Biochemist: The target is a BrnT family toxin from Alphaproteobacteria.

Target sequence: MEIEFDPAKDAVNIAKHGVSLSRAADLEILAFIEDDRNEYGEVRYRAWGLIDGKSYCLAFTHRNGAVRAISLRRAHRKEMDRYAPQDQ

Starting binder: MIVVRLKSGTLFITERNLRKIRRRYKEWKKLYEAGGLSKSRREGMYKPLKFFEEVIEEVEKNQ

Folding the sequences together gives this model.
């Protein structure tokens, strides 16, 4: 999956969450929602899924057929239970 | 991806995830109705159960 991201946002994401936005390319998306819309009408989405069997939450937008990653972090148990429950 | 139009907004999920939601709903609804849960656990299950119910109902409308 082709992923775009701002290098400055990637550096912040690594510092804050310990994971590069480039890992969004490895995300197996199980669910996503339309989360917000910016002042220019650009739709923001929030996705839940797995990277190497671990739960992640990706904030992204669409641009020219590509996914533009905004932030990537481990998913909290409650949000994963709600949007993408796992077998256990 | 399956498109599910909820009151809170549009949800996009895989068919595999929908099967897991149906299974979790059945399990949690059974536990919730059985009456053996702590107050805290019942309160924590309510919103997820209502969410699952809305998803399943909306999907079943489209058959």
């Amino acid at each position: 999956m082709e992923i775009e991201f701002d290098p400055a946002k990637d550096a912040v994401n690594i510092a804050k969450h310990g994971v590069s936005l480039s890992r969004a390319a490895d995300l197996e998306i199980l669910a996503f929602i339309e989360d917000d819309r910016n002042e220019y009408g650009e739709v923001r989405y929030r996705a839940w899924g797995l990277i190497d069997g671990k739960s992640y939450c990706l904030a992204f937008t669409h641009r020219n057929g590509a996914v533009r990653a905004i932030s990537l972090r481990r998913a909290h148990r409650k949000e994963m239970d709600r949007y993408a429950p796992q077998d256990q | 991806m399956i498109v599910v139009r909820l009151k809170s907004g549009t949800l996009f999920i895989t068919e595999r995830n929908l099967r897991k939601i149906r299974r979790r709903y059945k399990e949690w609804k059974k536990l919730y109705e059985a009456g053996g849960l702590s107050k805290s656990r019942r309160e924590g299950m309510y919103k997820p159960l209502k969410f699952f119910e809305e998803v399943i109902e909306e999907v079943e409308k489209n058959q």

Structural biologist: All structures and binding outcomes here are computed predictions, with no experimental measurements behind them.

Biochemist: The first round is F51R. What does that do?

Structural biologist: Phe51, in the binder's second helix, rests against the target's Arg82 and Tyr83. With arginine there, the design is predicted to bind worse. Arg51 keeps only the Arg82 contact, and the binder's Phe52 shifts from target Arg82 to Pro85. Putting a positive charge beside Arg82 is probably unfavorable. The starting sequence remains the working design.

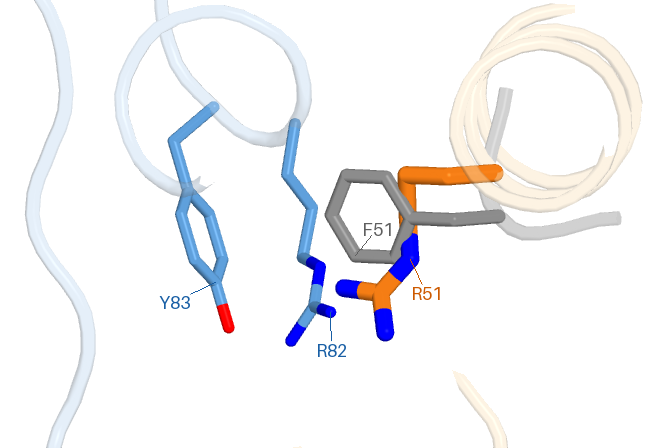
F51R beside target Arg82 and Tyr83, with the old side chain gray, the new one orange and target residues blue. The close-ups each come from a single predicted structure, whose polar contacts are dashed; only those that persist from model to model count as bonds in the text.

Biochemist: What about L11M, F12V and T14M together?

Structural biologist: In the binder's second strand, Leu11 touches target Ile33 and Tyr83, while Phe12 lies against target Phe32 and shares a backbone hydrogen bond with it. Thr14, in the following loop, does likewise with target Leu30. The modelled interface deteriorates sharply. The variant has no reliable placement on the target, and I cannot single out one change as the cause.

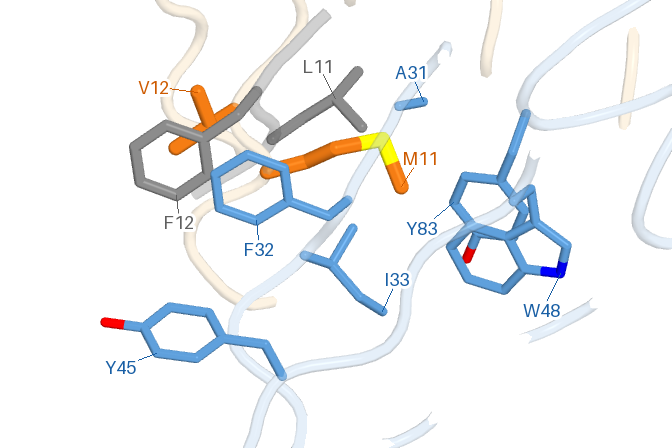
L11M and F12V overlaid on the working design's pose, near target Phe32, Ile33 and Tyr83.

Biochemist: And L11Q alone?

Structural biologist: That puts a polar amide where leucine meets target Ile33 and Tyr83. The predicted effect is strongly negative. No convincing bound arrangement emerges, so there are no new contacts to interpret. In this particular sequence, the binder may depend on leucine's hydrophobic contact to settle into place.

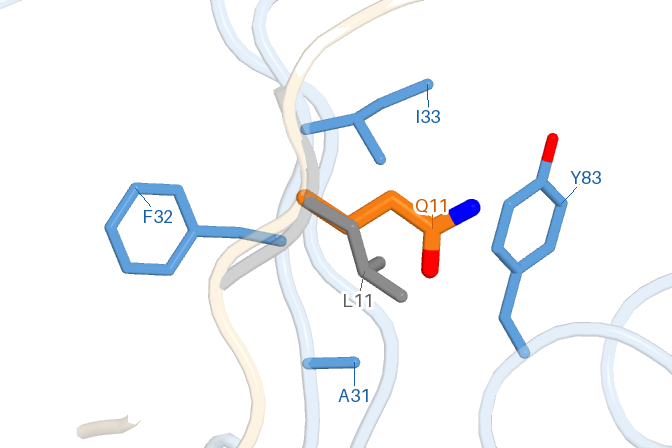
L11Q with target Ala31, Phe32, Ile33 and Tyr83.

Biochemist: How does the combination of F12M, I21A and F51E fare?

Structural biologist: It alters three contacts: Phe12 with target Phe32, Ile21 in the binder's first helix with target Pro85, and Phe51 with target Arg82 and Tyr83. It is predicted to destabilize the complex greatly. The binder's position becomes uncertain, plausibly because so much hydrophobic surface disappears at once.

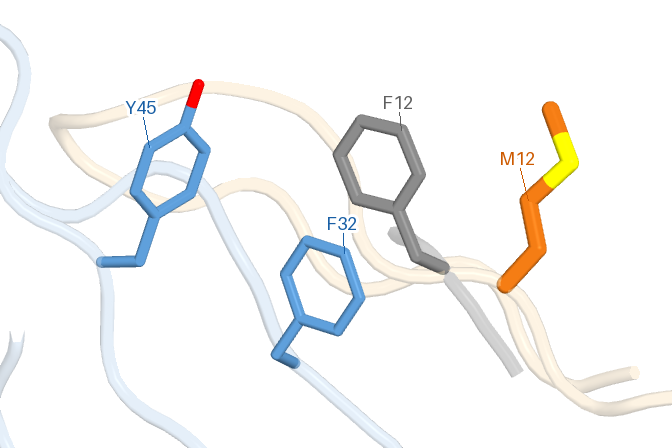
F12M superimposed on the working design's pose, with target Phe32 and Tyr45.

Biochemist: What happens with N17T?

Structural biologist: Asn17, in the binder's first helix, hydrogen-bonds to the target backbone at Leu30 and Tyr83 and touches Leu30 and Ala84. The threonine variant is predicted to bind better, and it becomes the working design. Thr17 keeps only the hydrogen bond to Leu30, so the contacts do not explain the gain. Perhaps a compact polar side chain fits more easily between these two stretches of target.

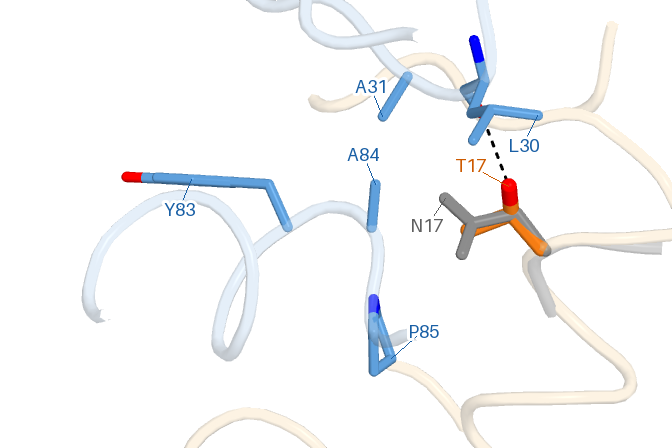
N17T among target Leu30, Ala31, Tyr83 and Ala84.

Biochemist: With Thr17 in place, what does F12I do?

Structural biologist: It removes the ring that lies against target Phe32, at a position where the two backbones pair. The modelled interface deteriorates badly. Ile12 retains both the hydrogen bond and the contact with Phe32, so no lost interaction accounts for it. My inference is that a flat aromatic ring suits Phe32 better than a branched aliphatic group.

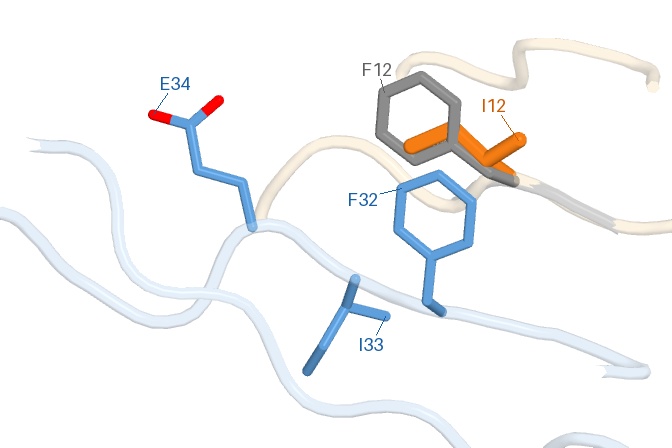
F12I next to target Phe32, Ile33 and Glu34.

Biochemist: And T14S?

Structural biologist: The binder's Thr14 sits against target Leu30, with their backbones hydrogen-bonded. The serine version is predicted to bind much worse. The backbone bond survives, but the packing is gone. Serine lacks only threonine's methyl group, which suggests that this small nonpolar contact with the leucine matters.

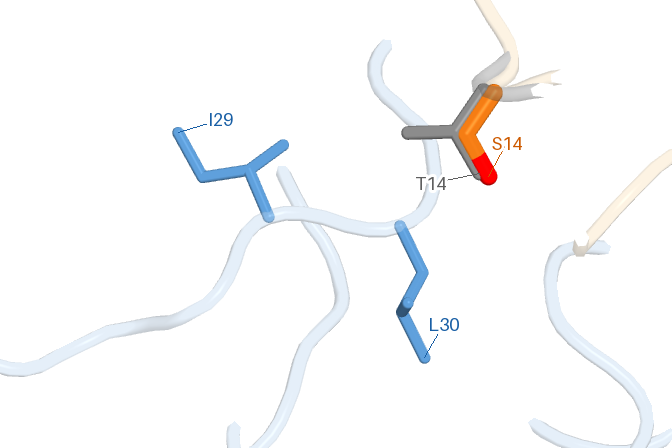
T14S alongside target Ile29 and Leu30.

Biochemist: The next round is T17D. What comes of it?

Structural biologist: The binder's Thr17 hydrogen-bonds to the backbone of target Leu30. Aspartate is predicted to destabilize the complex severely, and no dependable pose is found. A carboxylate cannot donate a hydrogen bond as threonine and asparagine can, and its charge may be costly to bury near backbone carbonyls.

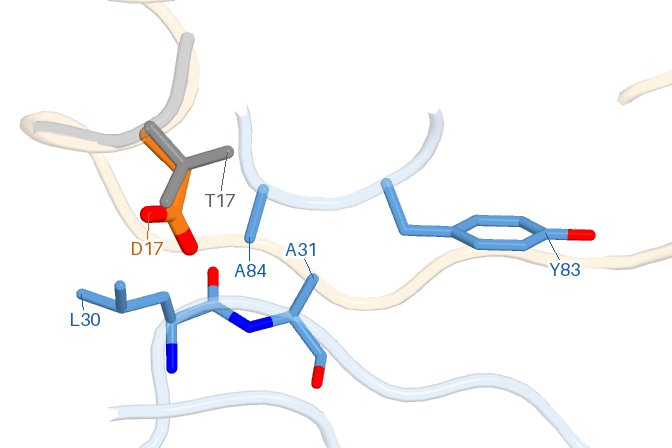
T17D overlaid on the working design's pose, near target Leu30, Tyr83 and Ala84.

Biochemist: What about T17L?

Structural biologist: Here the hydroxyl bonded to target Leu30 gives way to a larger, nonpolar side chain. The predicted effect is again strongly negative, with the binding geometry unresolved. Together with the asparagine and aspartate results, this suggests that the site needs something small, neutral and able to donate a hydrogen bond.

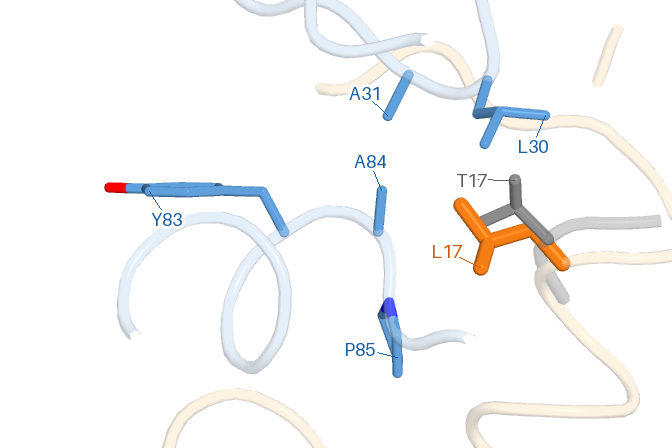
T17L with target Leu30, Ala31, Tyr83 and Ala84.

Biochemist: How do F12R, R23K and K47R do together?

Structural biologist: Phe12 pairs with target Phe32, Arg23 in the binder's first helix forms a salt bridge with target Asp87, and Lys47 in its second helix only grazes target Arg82. This design is predicted to bind far worse. Arg12 keeps the Phe32 contacts and adds a salt bridge to target Glu34, but neither Lys23 nor Arg47 holds a lasting contact, and the binder's Arg24 slips off target Pro85. The new charge pair apparently cannot offset the combined losses.

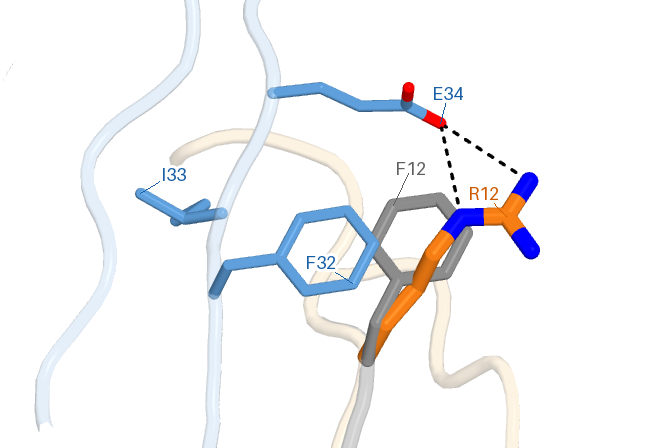
F12R beside target Phe32, Ile33 and Glu34.

Biochemist: What is the prediction for L11E?

Structural biologist: It introduces a charge where Leu11 touches target Ile33 and Tyr83, and the modelled interface deteriorates. Glu11 keeps both contacts and forms a salt bridge with target Arg82. The binder's Lys20 gains another with target Asp87, while its Phe51 loses target Tyr83. Stripping water from a carboxylate beside hydrophobic residues may cost more than the bridges return.

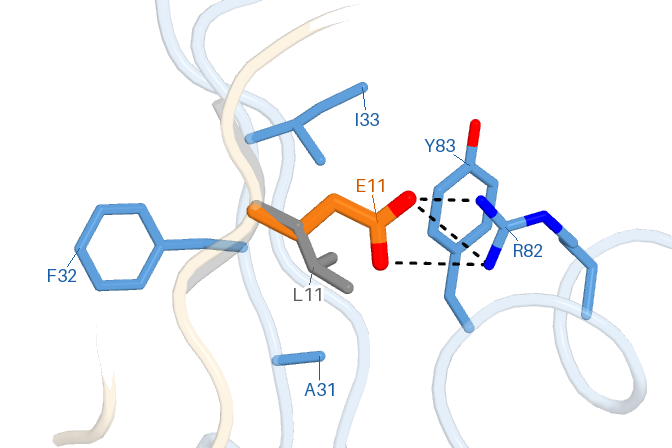
L11E near target Ile33, Arg82 and Tyr83.

Biochemist: And M1R, K20A and R24K?

Structural biologist: The binder's N-terminal Met1 touches target Phe32. In its first helix, Lys20 touches target Pro85 and Asp87, while Arg24 forms a salt bridge with target Asp81, lies along Pro85 and hydrogen-bonds to the Gln86 backbone. The predicted effect is large and negative. Arg1 still reaches Phe32, but Ala20 and Lys24 contact only Pro85. Lysine probably lacks the reach and multiple donors of Arg24, although the other changes may contribute.

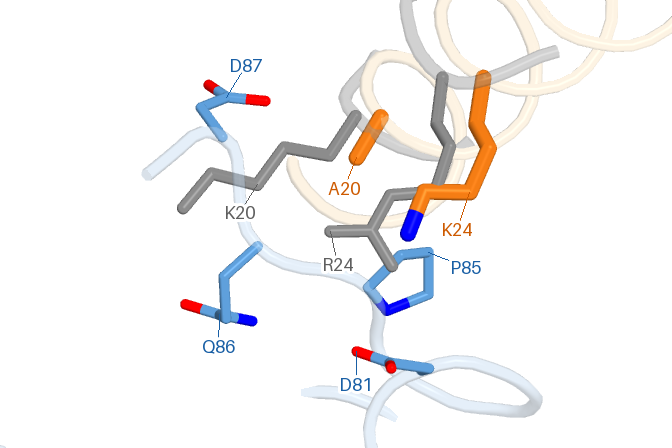
R24K and K20A with target Asp81, Pro85, Gln86 and Asp87.

Biochemist: What follows from F12Y, R23H and F51M?

Structural biologist: The target partners are Phe32 for Phe12, Asp87 for Arg23, and Arg82 and Tyr83 for Phe51. Predicted binding is essentially unchanged, so the working design stays. Tyr12 and Met51 preserve their predecessors' contacts, whereas His23 makes no stable one. The Asp87 salt bridge may be dispensable, unless the other changes mask its loss.

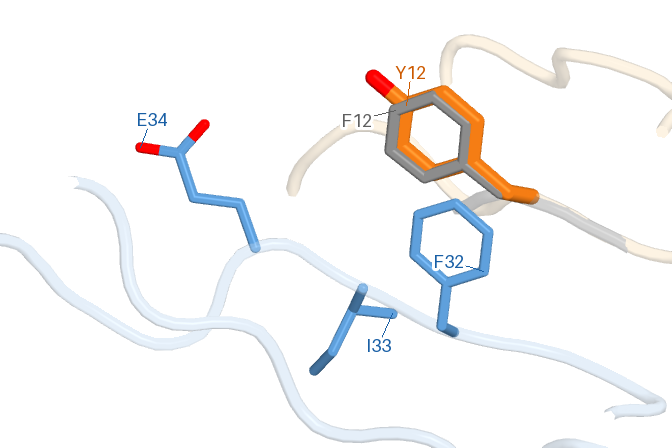
F12Y against target Phe32, Ile33 and Glu34.

Biochemist: How about L11Q, F12Y and F52Y?

Structural biologist: Leu11 meets target Ile33 and Tyr83, Phe12 pairs with target Phe32, and Phe52, in the binder's second helix, leans on target Arg82. The set is predicted to stabilize the complex, and all three join Thr17 in the working design. Gln11 and Tyr12 keep the earlier contacts. Tyr52 now hydrogen-bonds to the backbone of target Asp81 and touches Asp81 and Pro85, though the binder's Phe51 loses Tyr83.

Biochemist: How does that square with L11Q on its own?

Structural biologist: That round lacks Thr17 and both tyrosines, so the surrounding sequence seems to matter. The new hydroxyl on Tyr52 is a plausible source of the gain, but no variant isolates it, and glutamine may merely be tolerated.

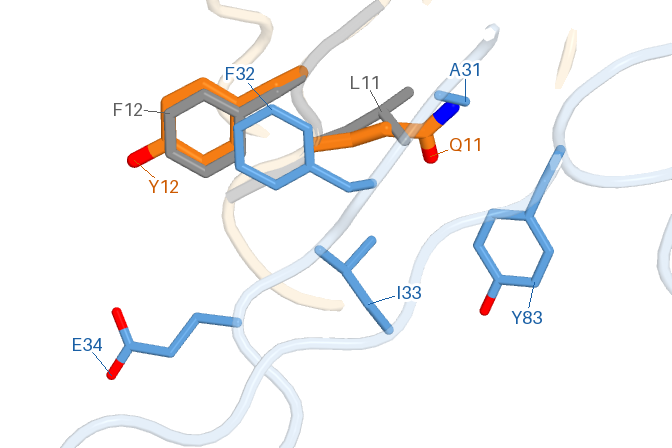
F12Y and L11Q beside target Phe32, Ile33 and Tyr83.

Biochemist: From there, what do Q11L, I13L and R24K give?

Structural biologist: On the binder's strand, Gln11 contacts target Ile33 and Tyr83, and Ile13 contacts target Ala31. Its Arg24 engages target Asp81, Pro85 and Gln86. The variant is predicted to bind worse. Leu11 touches only Ile33, Leu13 keeps Ala31, and Lys24 keeps only Pro85. Elsewhere, binder Thr10 gains a backbone hydrogen bond with target Glu34, Phe51 regains target Tyr83, and Tyr52 shifts its packing from target Asp81 and Pro85 to Arg82. Losing the polar bonds of Arg24 is again a reasonable suspect, though not a proven one.

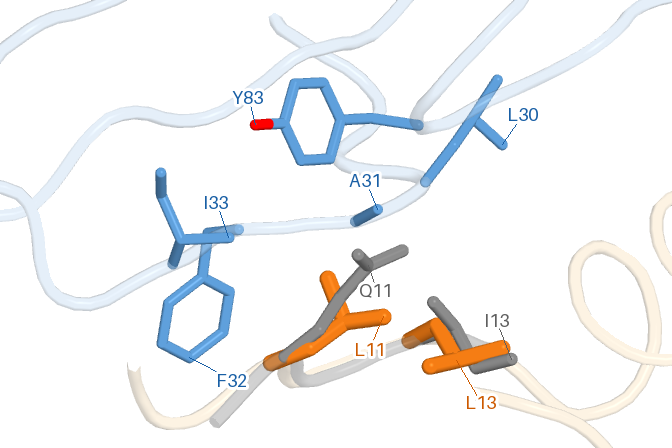
Q11L and I13L near target Ala31, Ile33 and Tyr83.

Biochemist: What does S8E do?

Structural biologist: Ser8, in a binder loop, just brushes target Arg82. The predicted effect is about neutral, and the change is not kept. Glu8 does form a salt bridge with Arg82, but such a pair may gain little if water competes for both charges.

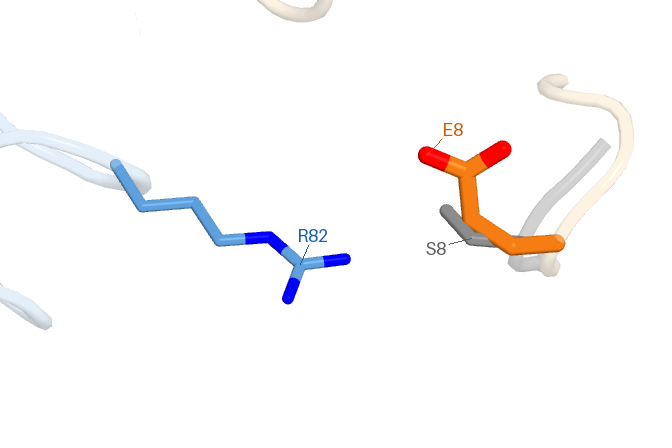
S8E with target Arg82.

Biochemist: And T17K, R23M and R24Y?

Structural biologist: All lie in the binder's first helix, where Thr17 bonds to target Leu30, Arg23 to target Asp87, and Arg24 to target Asp81 and Gln86 while touching Pro85. The modelled interface deteriorates drastically, and the binder cannot be placed with confidence. A long, charged lysine probably fits poorly at position 17, and neither of the other replacements can make a salt bridge.

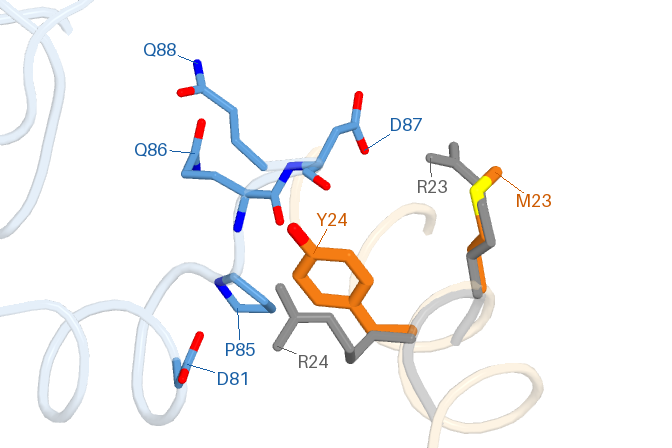
R24Y and R23M superimposed on the working design's pose, with target Asp81, Pro85, Gln86 and Asp87.

Biochemist: What about T14S, R16K and R24L?

Structural biologist: Thr14 pairs with target Leu30, Arg16 in the binder's first helix forms a salt bridge with target Glu28, and Arg24 spans target Asp81, Pro85 and Gln86. These changes are predicted to destabilize the complex substantially. Ser14 keeps its Leu30 contacts this time and adds a hydrogen bond to that backbone. Lys16 keeps the bridge and touches Leu30, and binder Met1 picks up target Ile29. Leu24, however, retains only Pro85, and binder Tyr52 no longer rests against Asp81. The losses around Asp81 may be responsible, but T14S is unfavorable alone and could share the blame.

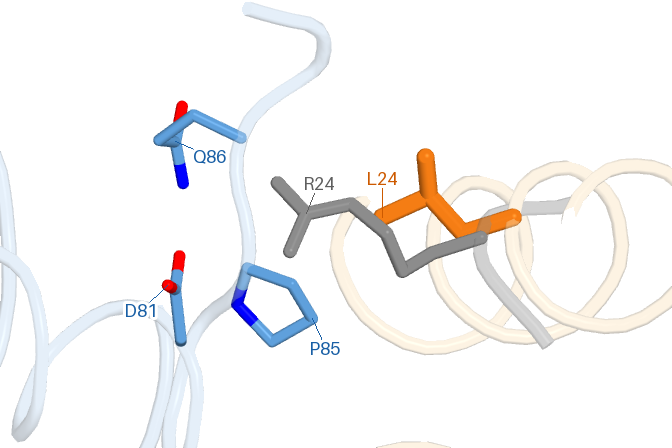
R24L beside target Asp81, Pro85 and Gln86.

Biochemist: Which design comes out best overall?

Structural biologist: The one carrying L11Q, F12Y, N17T and F52Y. It is predicted to bind far better than the start, and its interface is modelled with confidence.

Final binder: MIVVRLKSGTQYITERTLRKIRRRYKEWKKLYEAGGLSKSRREGMYKPLKFYEEVIEEVEKNQ

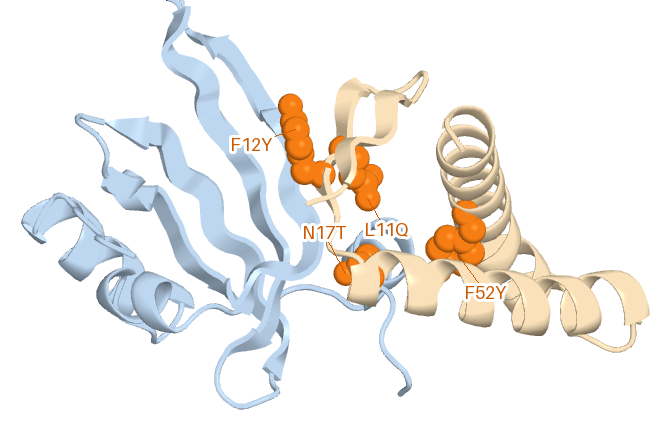
The whole final complex, with the target pale blue, the binder pale orange and side chains that differ from the start as orange spheres.

Biochemist: So what does this target want from a binder?

Structural biologist: The predictions favor gripping two stretches of it. Along target Glu28 to Ile33, they favor backbone pairing at binder positions 12 and 14, with phenylalanine or tyrosine at 12 against Phe32 and threonine at 14 against Leu30. The binder's Ile13 covers target Ala31, and its Arg16 pairs with target Glu28. Between the stretches, position 17 does best with threonine, a small, neutral hydrogen-bond donor, while position 11 takes leucine or glutamine depending on the rest of the sequence.

Along target Asp81 to Asp87, they favor arginine at binder position 24, reaching Asp81, Pro85 and Gln86, and tyrosine at 52, though the evidence for both comes from combined changes. Nonpolar side chains at 21 and 51 cover target Pro85 and Arg82.

They disfavor charge or bulk at 17, losing the ring at 12, serine at 14, glutamate at 11 and arginine at 51. An added salt bridge is no guarantee either, since none of the variants that gain one is predicted to bind better.